Interviewer: This site on a bacterial carboxymuconolactone decarboxylase mixes acidic and greasy helical side chains with a glycine-rich loop that offers mostly backbone. How does one minibinder suit all three?

The target: MAIAGTQAARRKPMAENDELRDKALEVMVQLFGGGVKGEAMPARELAPEFFELASTFCFGGFWARPGLDLRSRSLCTVAQLAALGRSDELKIHLQGALNLGVSREELLEVLMQTSQYTGIPAAVAALNAAAEVLAPA

The starting binder: RRRFFFFNLETIAAMAARIERMFASSGSSSSSSSKKESKRIYRRFQRIVEKFEAGEADEATAEEAQALFLQALALRRRRR

Predicted complex (target, then binder):
Amino acid sequence: MAIAGTQAARRKPMAENDELRDKALEVMVQLFGGGVKGEAMPARELAPEFFELASTFCFGGFWARPGLDLRSRSLCTVAQLAALGRSDELKIHLQGALNLGVSREELLEVLMQTSQYTGIPAAVAALNAAAEVLAPA
Amino acid sequence: RRRFFFFNLETIAAMAARIERMFASSGSSSSSSSKKESKRIYRRFQRIVEKFEAGEADEATAEEAQALFLQALALRRRRR
């Protein structure tokens, strides 16, 4: 039997985009599979190809990299969005962190700590936005 | 208000296709019980696809879809 079917040397480069899409899907299901609170995303209906490419780039290209686990990446993302004042995206990723098993208490610590380098008003704004996701039942 | 911006029919179909690809490579190392479990996961996921196609999916359907997909990922990791 020939060894013509040897490993990666036989794979076509054109399948690399499909692999990234698979990785992105696996990440997004773990982060968002339980649903995301908030308004429907009309931009997704308006520009679906853009959102496909953006999802593949973000989740397949970086979130799926093995050098940092999903939980740690989620904490970094929450801190970044809080610091940037991106409240809609922050709410999405707070729910994503909860889906990964990050506790409400841990997320509050992340948000409060942002005050050290972004200022108290920015941290308060992030906490106000977060109340919609983290408030007790 | 709850909105499932991620789980629409297109996404559910992509998840089903991914589950199928996860288990389509039936390497000689796959056990009979592992093949049986993966087939069960796939069949249950197909019923979810049908609910989305019929417009009958709700929050519980989406939660079940996620749970089945995570089971598929766990099974893939455990195969030897």

Designer: It begins with an N-terminal loop against the target's loop, and its first and third helices against the target's helix. All structures here are models, and the effects on binding are computed from them rather than measured. Each variant is compared with the template, the best design so far.

Interviewer: Take the binder edits F6I and I48V. F6 rests on target M28, V29 and F32; I48, in the second helix, has no steady contact.

Designer: The pair is predicted to improve binding and enters the template. I6 retains M28 and F32, while binder F5 gains the target's G33 to G35. A smaller side chain may let the loop settle, though I48V could also contribute.

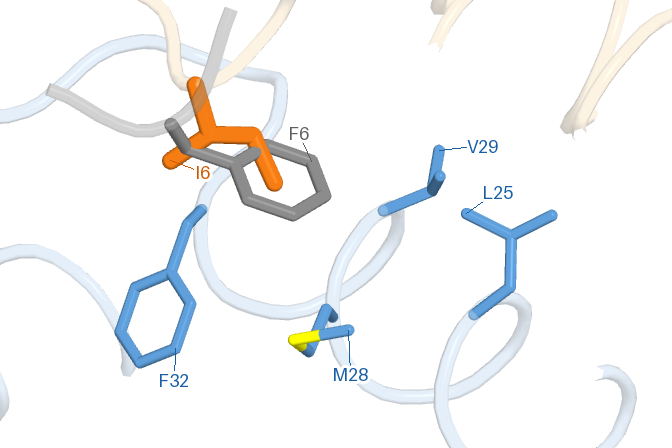
F6I near target M28, V29 and F32, with the old side chain gray, the new orange and target residues blue. The close-ups each come from a single predicted structure, whose polar contacts are dashed; the text goes by what most predictions agree on, which may be fewer bonds.

Interviewer: What about F4Y with F69V? F4 bonds backbone to backbone with target V36 and lies on G38 and E39. F69, in the third helix, covers L25, E26 and V29.

Designer: That ranks far lower. The pose shifts, Y4 packs on target K37 instead, and V69 loses E26. Valine may be too small for this patch.

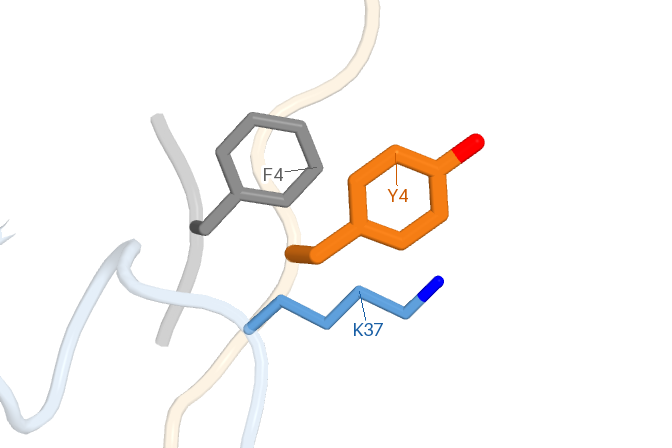
F4Y near target K37, with the old binder overlaid on the new pose.

Interviewer: And F4L, at the same loop contact, with L73F? L73 touches target E26 and Q30.

Designer: The predicted effect is strongly negative. L4 keeps the backbone bond but loses its packing, and F73 loses Q30. A flat ring may suit the exposed target loop better than leucine.

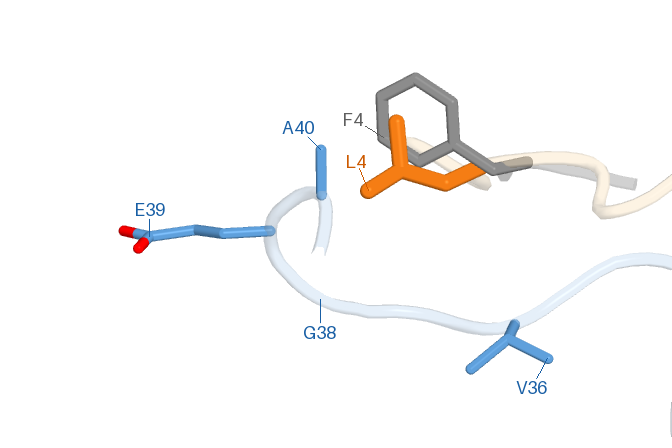
F4L beside target V36, G38, E39 and A40.

Interviewer: Suppose R18Y accompanies F69Y. R18, in the first helix, forms salt bridges with target D22 and E26, and F69 covers the L25/V29 patch.

Designer: This ranks much lower, with no reliable pose to inspect. Losing the charge or putting a hydroxyl near greasy residues might be responsible.

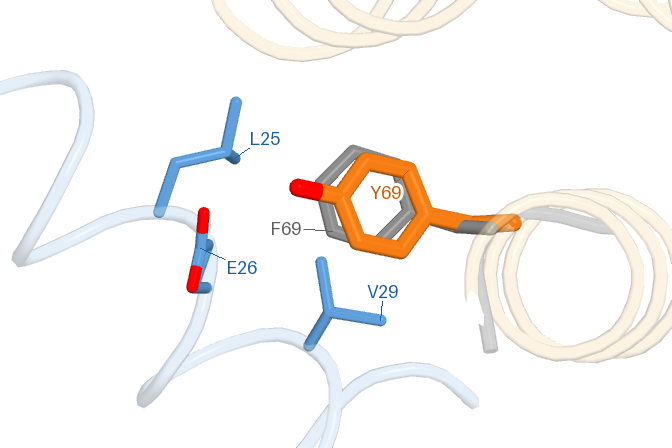
F69Y with target L25, E26 and V29.

Interviewer: How about Q66M with F69G, on that patch again? Q66 hydrogen-bonds to the target backbone at V29 and G34.

Designer: They are predicted to impair binding severely, and the placement is uncertain. Methionine cannot donate those bonds, and glycine gives up the ring and tends to loosen helices.

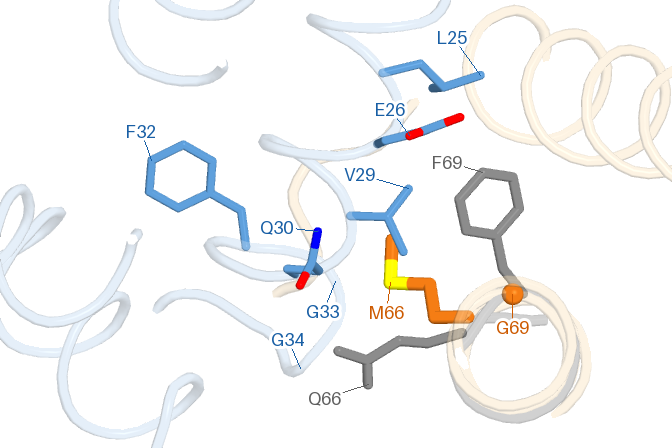
Q66M and F69G overlaid on the earlier pose, near target L25, E26, V29 and G34.

Interviewer: F4R and M15E add charges where F4 meets the target loop and M15 meets target L25 and V29.

Designer: They are predicted to be very harmful, leaving no trustworthy pose. Glutamate is plausibly a poor fit for a greasy patch flanked by acids.

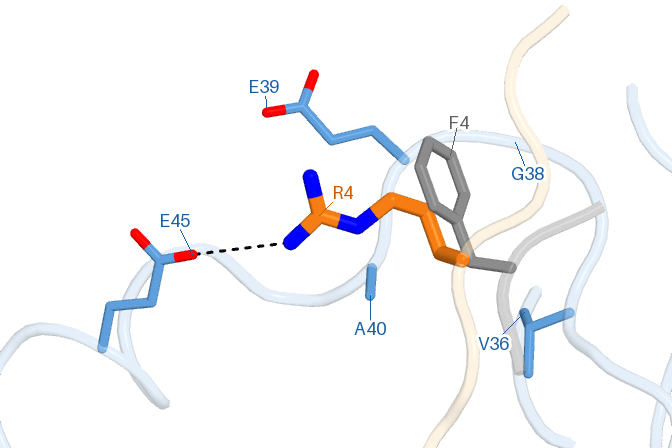
F4R near target V36, G38 and E39.

Interviewer: What if M15V alters that greasy contact, and R18K the bridges to target D22 and E26?

Designer: The variant ranks lower. K18 preserves both bridges, but V15 no longer reaches V29, so shorter reach is a likely cost.

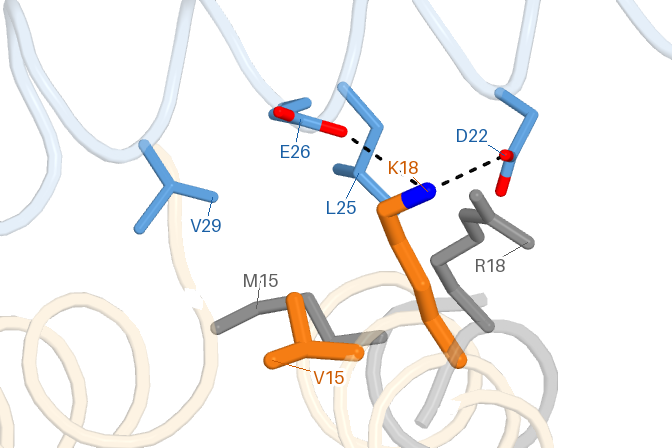
R18K and M15V facing target D22, L25, E26 and V29.

Interviewer: In the binder loop, consider R3L and F7W. R3 bonds to target G34's backbone and touches G35; F7 sits on V29 and G33.

Designer: Predicted binding is greatly impaired. W7 adds a bond to G33's backbone, but L3 trades its contacts for K37, and binder F5 loses G33 and G35. Disturbing the loop may outweigh the new bond.

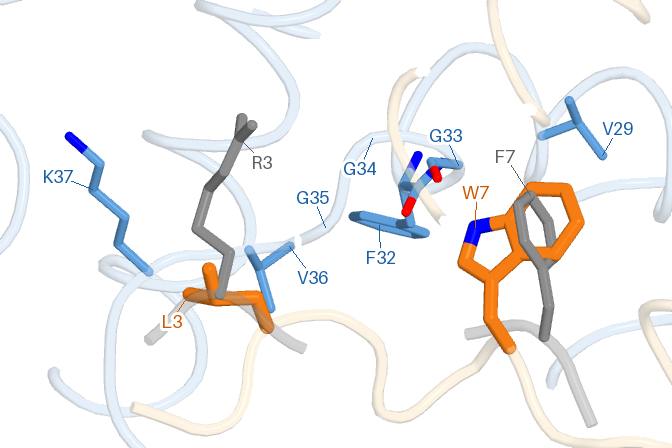
F7W and R3L along target V29 and G33 to K37.

Interviewer: And R2K with A14P? R2 only grazes target V36 to G38, and A14 grazes L25.

Designer: It ranks far lower. Both new residues remain peripheral, yet the pose moves and binder R3 and F5 lose packing. Proline may distort the first helix.

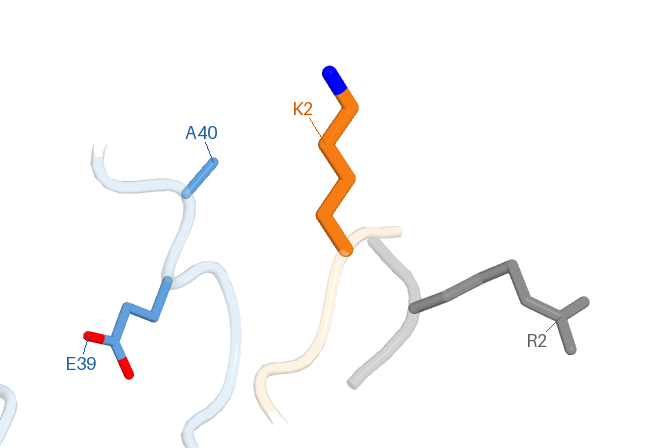
R2K near target E39 and A40, with the old binder overlaid on the new pose.

Interviewer: Now F4D and I6V, where F4 lies along target V36, G38 and E39, and I6 on M28 and F32?

Designer: The predicted effect is negative. D4 has no lasting contact, perhaps repelled by target E39, and V6 moves to G33 and K37.

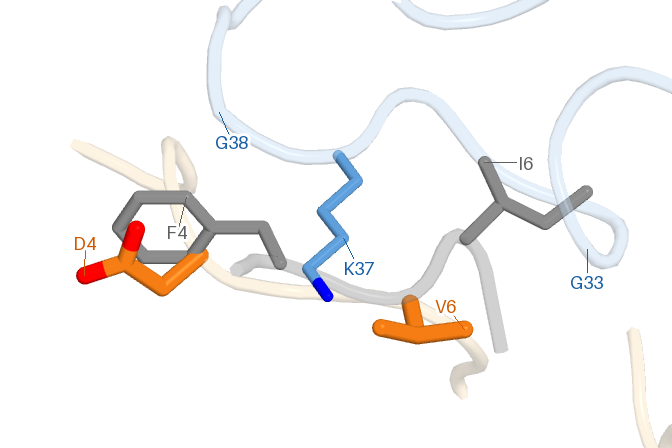
I6V and F4D near target G33, K37 and G38, with the old binder overlaid on the new pose.

Interviewer: What of A14V and R18V, replacing the light touch on target L25 and the bridges to D22 and E26?

Designer: They rank much lower, with a shifted pose. V14 meets target R21, and V18 merely packs on D22, probably leaving the acids short of a polar partner.

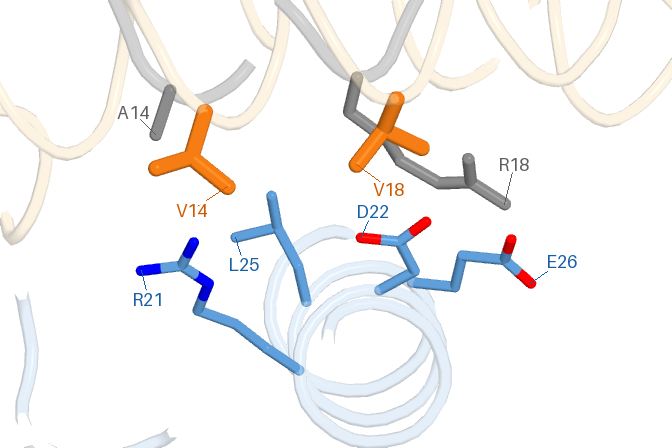
R18V and A14V near target R21, D22, L25 and E26.

Interviewer: And A14F with R18H, at those same contacts?

Designer: That pair is predicted to be very harmful. H18 hydrogen-bonds to both target acids, and F14 packs on target R21. The contacts don't explain the drop, though bulk at binder position 14 is a possibility.

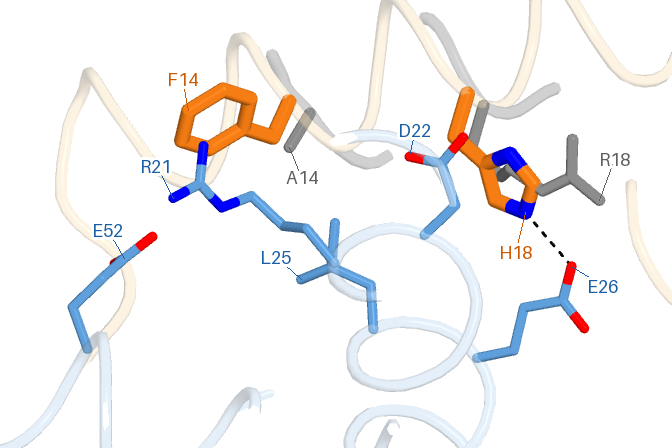
R18H and A14F near target R21, D22 and E26.

Interviewer: How do F7L and L70I fare? F7 covers target V29 and G33, and L70 touches Q30.

Designer: They are predicted to impair binding. I70 keeps Q30, but L7 slides to G33 and G34, the pose shifts, and binder R3 and F4 lose their bonds to the target backbone. The ring may help align the loop.

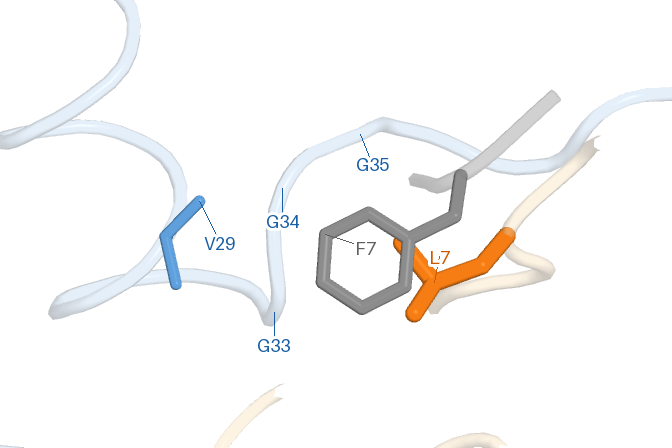
F7L near target V29, G33 and G34.

Interviewer: F7M changes that same contact, alongside R21I. The binder's R21 forms a salt bridge with target D22.

Designer: The result ranks far lower and lacks a dependable pose. A ring and a charge disappear together, and either could matter.

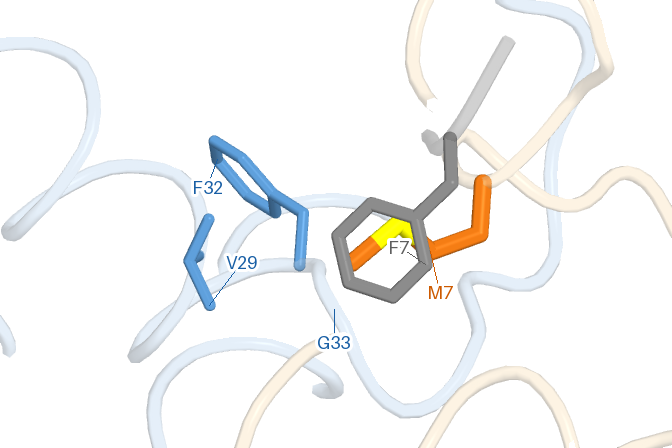
F7M with target V29, F32 and G33.

Interviewer: What about F5V and F7V? F5 lies over target G33 to G35, and F7 over V29 and G33.

Designer: The predicted effect is negative. V5 just brushes V36, V7 has no stable contact, and binder R3 and F4 lose their hydrogen bonds. Valines probably offer too little surface to cover glycines.

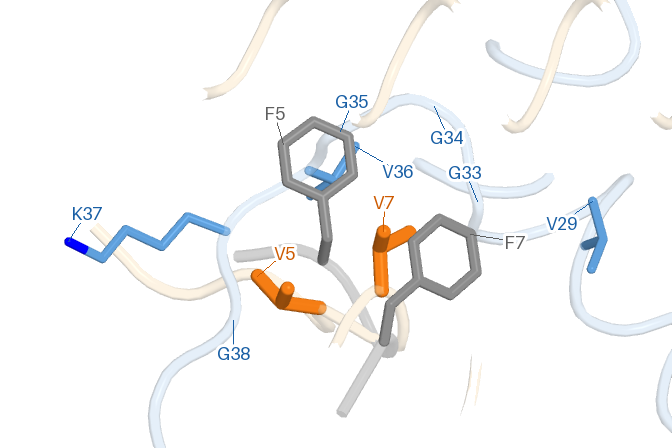
F5V and F7V along target V29 and G33 to V36.

Interviewer: Consider F4V, at the target's V36, G38 and E39, with T11G. T11 scarcely meets target L25.

Designer: This ranks much lower. V4 keeps the backbone bond but packs on A40 instead, and G11 loses contact. Reduced loop coverage and a looser helix are both plausible causes.

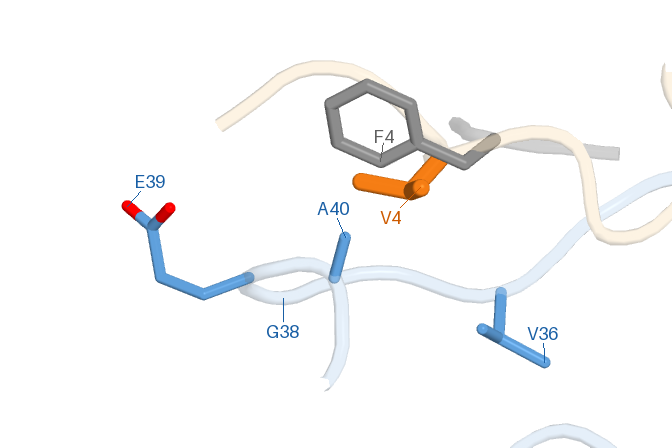
F4V beside target V36, G38, E39 and A40.

Interviewer: And A14M with M22W? These first-helix residues hardly touch target L25 and E26, respectively.

Designer: The predicted effect is strongly negative. M14 grazes target E52 and W22 bonds to D22, but the pose shifts and binder R18 and F69 lose their bridge and packing at E26. The added bulk may displace the helix.

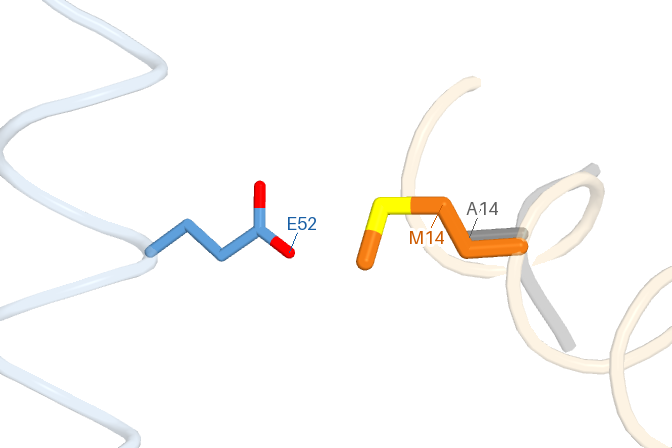
A14M near target E52, with the old binder overlaid on the new pose.

Interviewer: What about F7Y with R18H? F7 packs on target V29 and G33, and R18 bridges D22 and E26.

Designer: They are predicted to be helpful, and both join the template. Y7 bonds to G33's backbone, H18 bonds to both acids, and binder E10 gains a salt bridge with target R21. Tyrosine may help by adding a donor to a similarly sized ring. R18H has now appeared with opposite outcomes, so its partner edit matters, and its own contribution is unresolved.

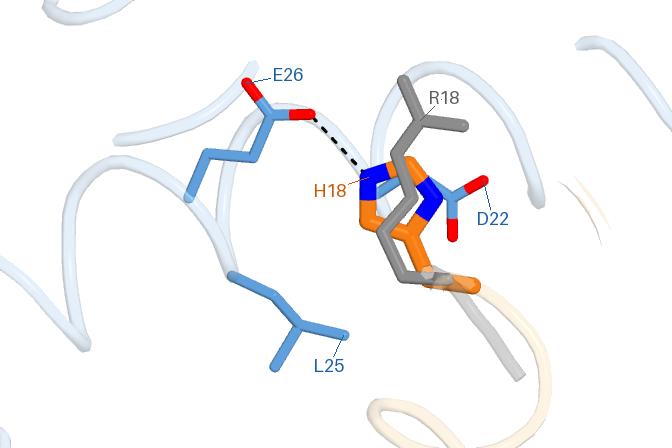
R18H facing target D22, L25 and E26.

Interviewer: Then Y7F with Q66R? Y7 bonds to the target backbone at G33, and Q66 at V29 and G34.

Designer: That ranks lower. F7 loses its bond, R66 exchanges G34 for Q30, and the pose shifts, costing binder R3 and F4 their hydrogen bonds. The earlier pair may hold the loops in register.

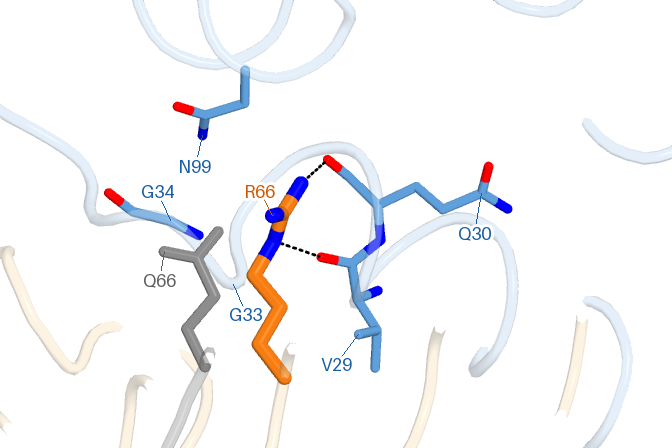
Q66R near target V29, Q30, G33 and G34.

Interviewer: Which design comes out on top?

Designer: The template carrying F6I, F7Y, R18H and I48V. It ranks far higher than the start, with a confidently predicted interface.

Its sequence: RRRFFIYNLETIAAMAAHIERMFASSGSSSSSSSKKESKRIYRRFQRVVEKFEAGEADEATAEEAQALFLQALALRRRRR

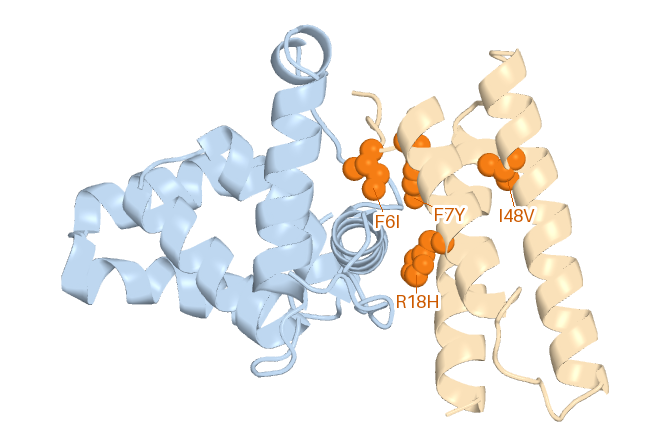
The final complex, with the target pale blue, the binder pale orange and changed side chains as orange spheres.

Interviewer: So what does this target want from a binder?

Designer: Along its glycine-rich loop, the predictions favor flat rings at binder positions 4, 5 and 7, backbone pairing at 4, and hydrogen-bond donors such as R3, Y7 and Q66. Over the target's greasy L25, M28 and V29, they favor nonpolar side chains with enough reach: binder I6, M15 and F69. Target D22 and E26 suit donors or positive charges, supplied by binder H18, R21 and R76.

They disfavor shrinking the rings, charging the greasy contacts, enlarging binder A14, or putting proline or glycine in the helices. Because the edits come in pairs, these preferences remain inferences. Above all, avoid buying one new contact at the cost of the loop's alignment.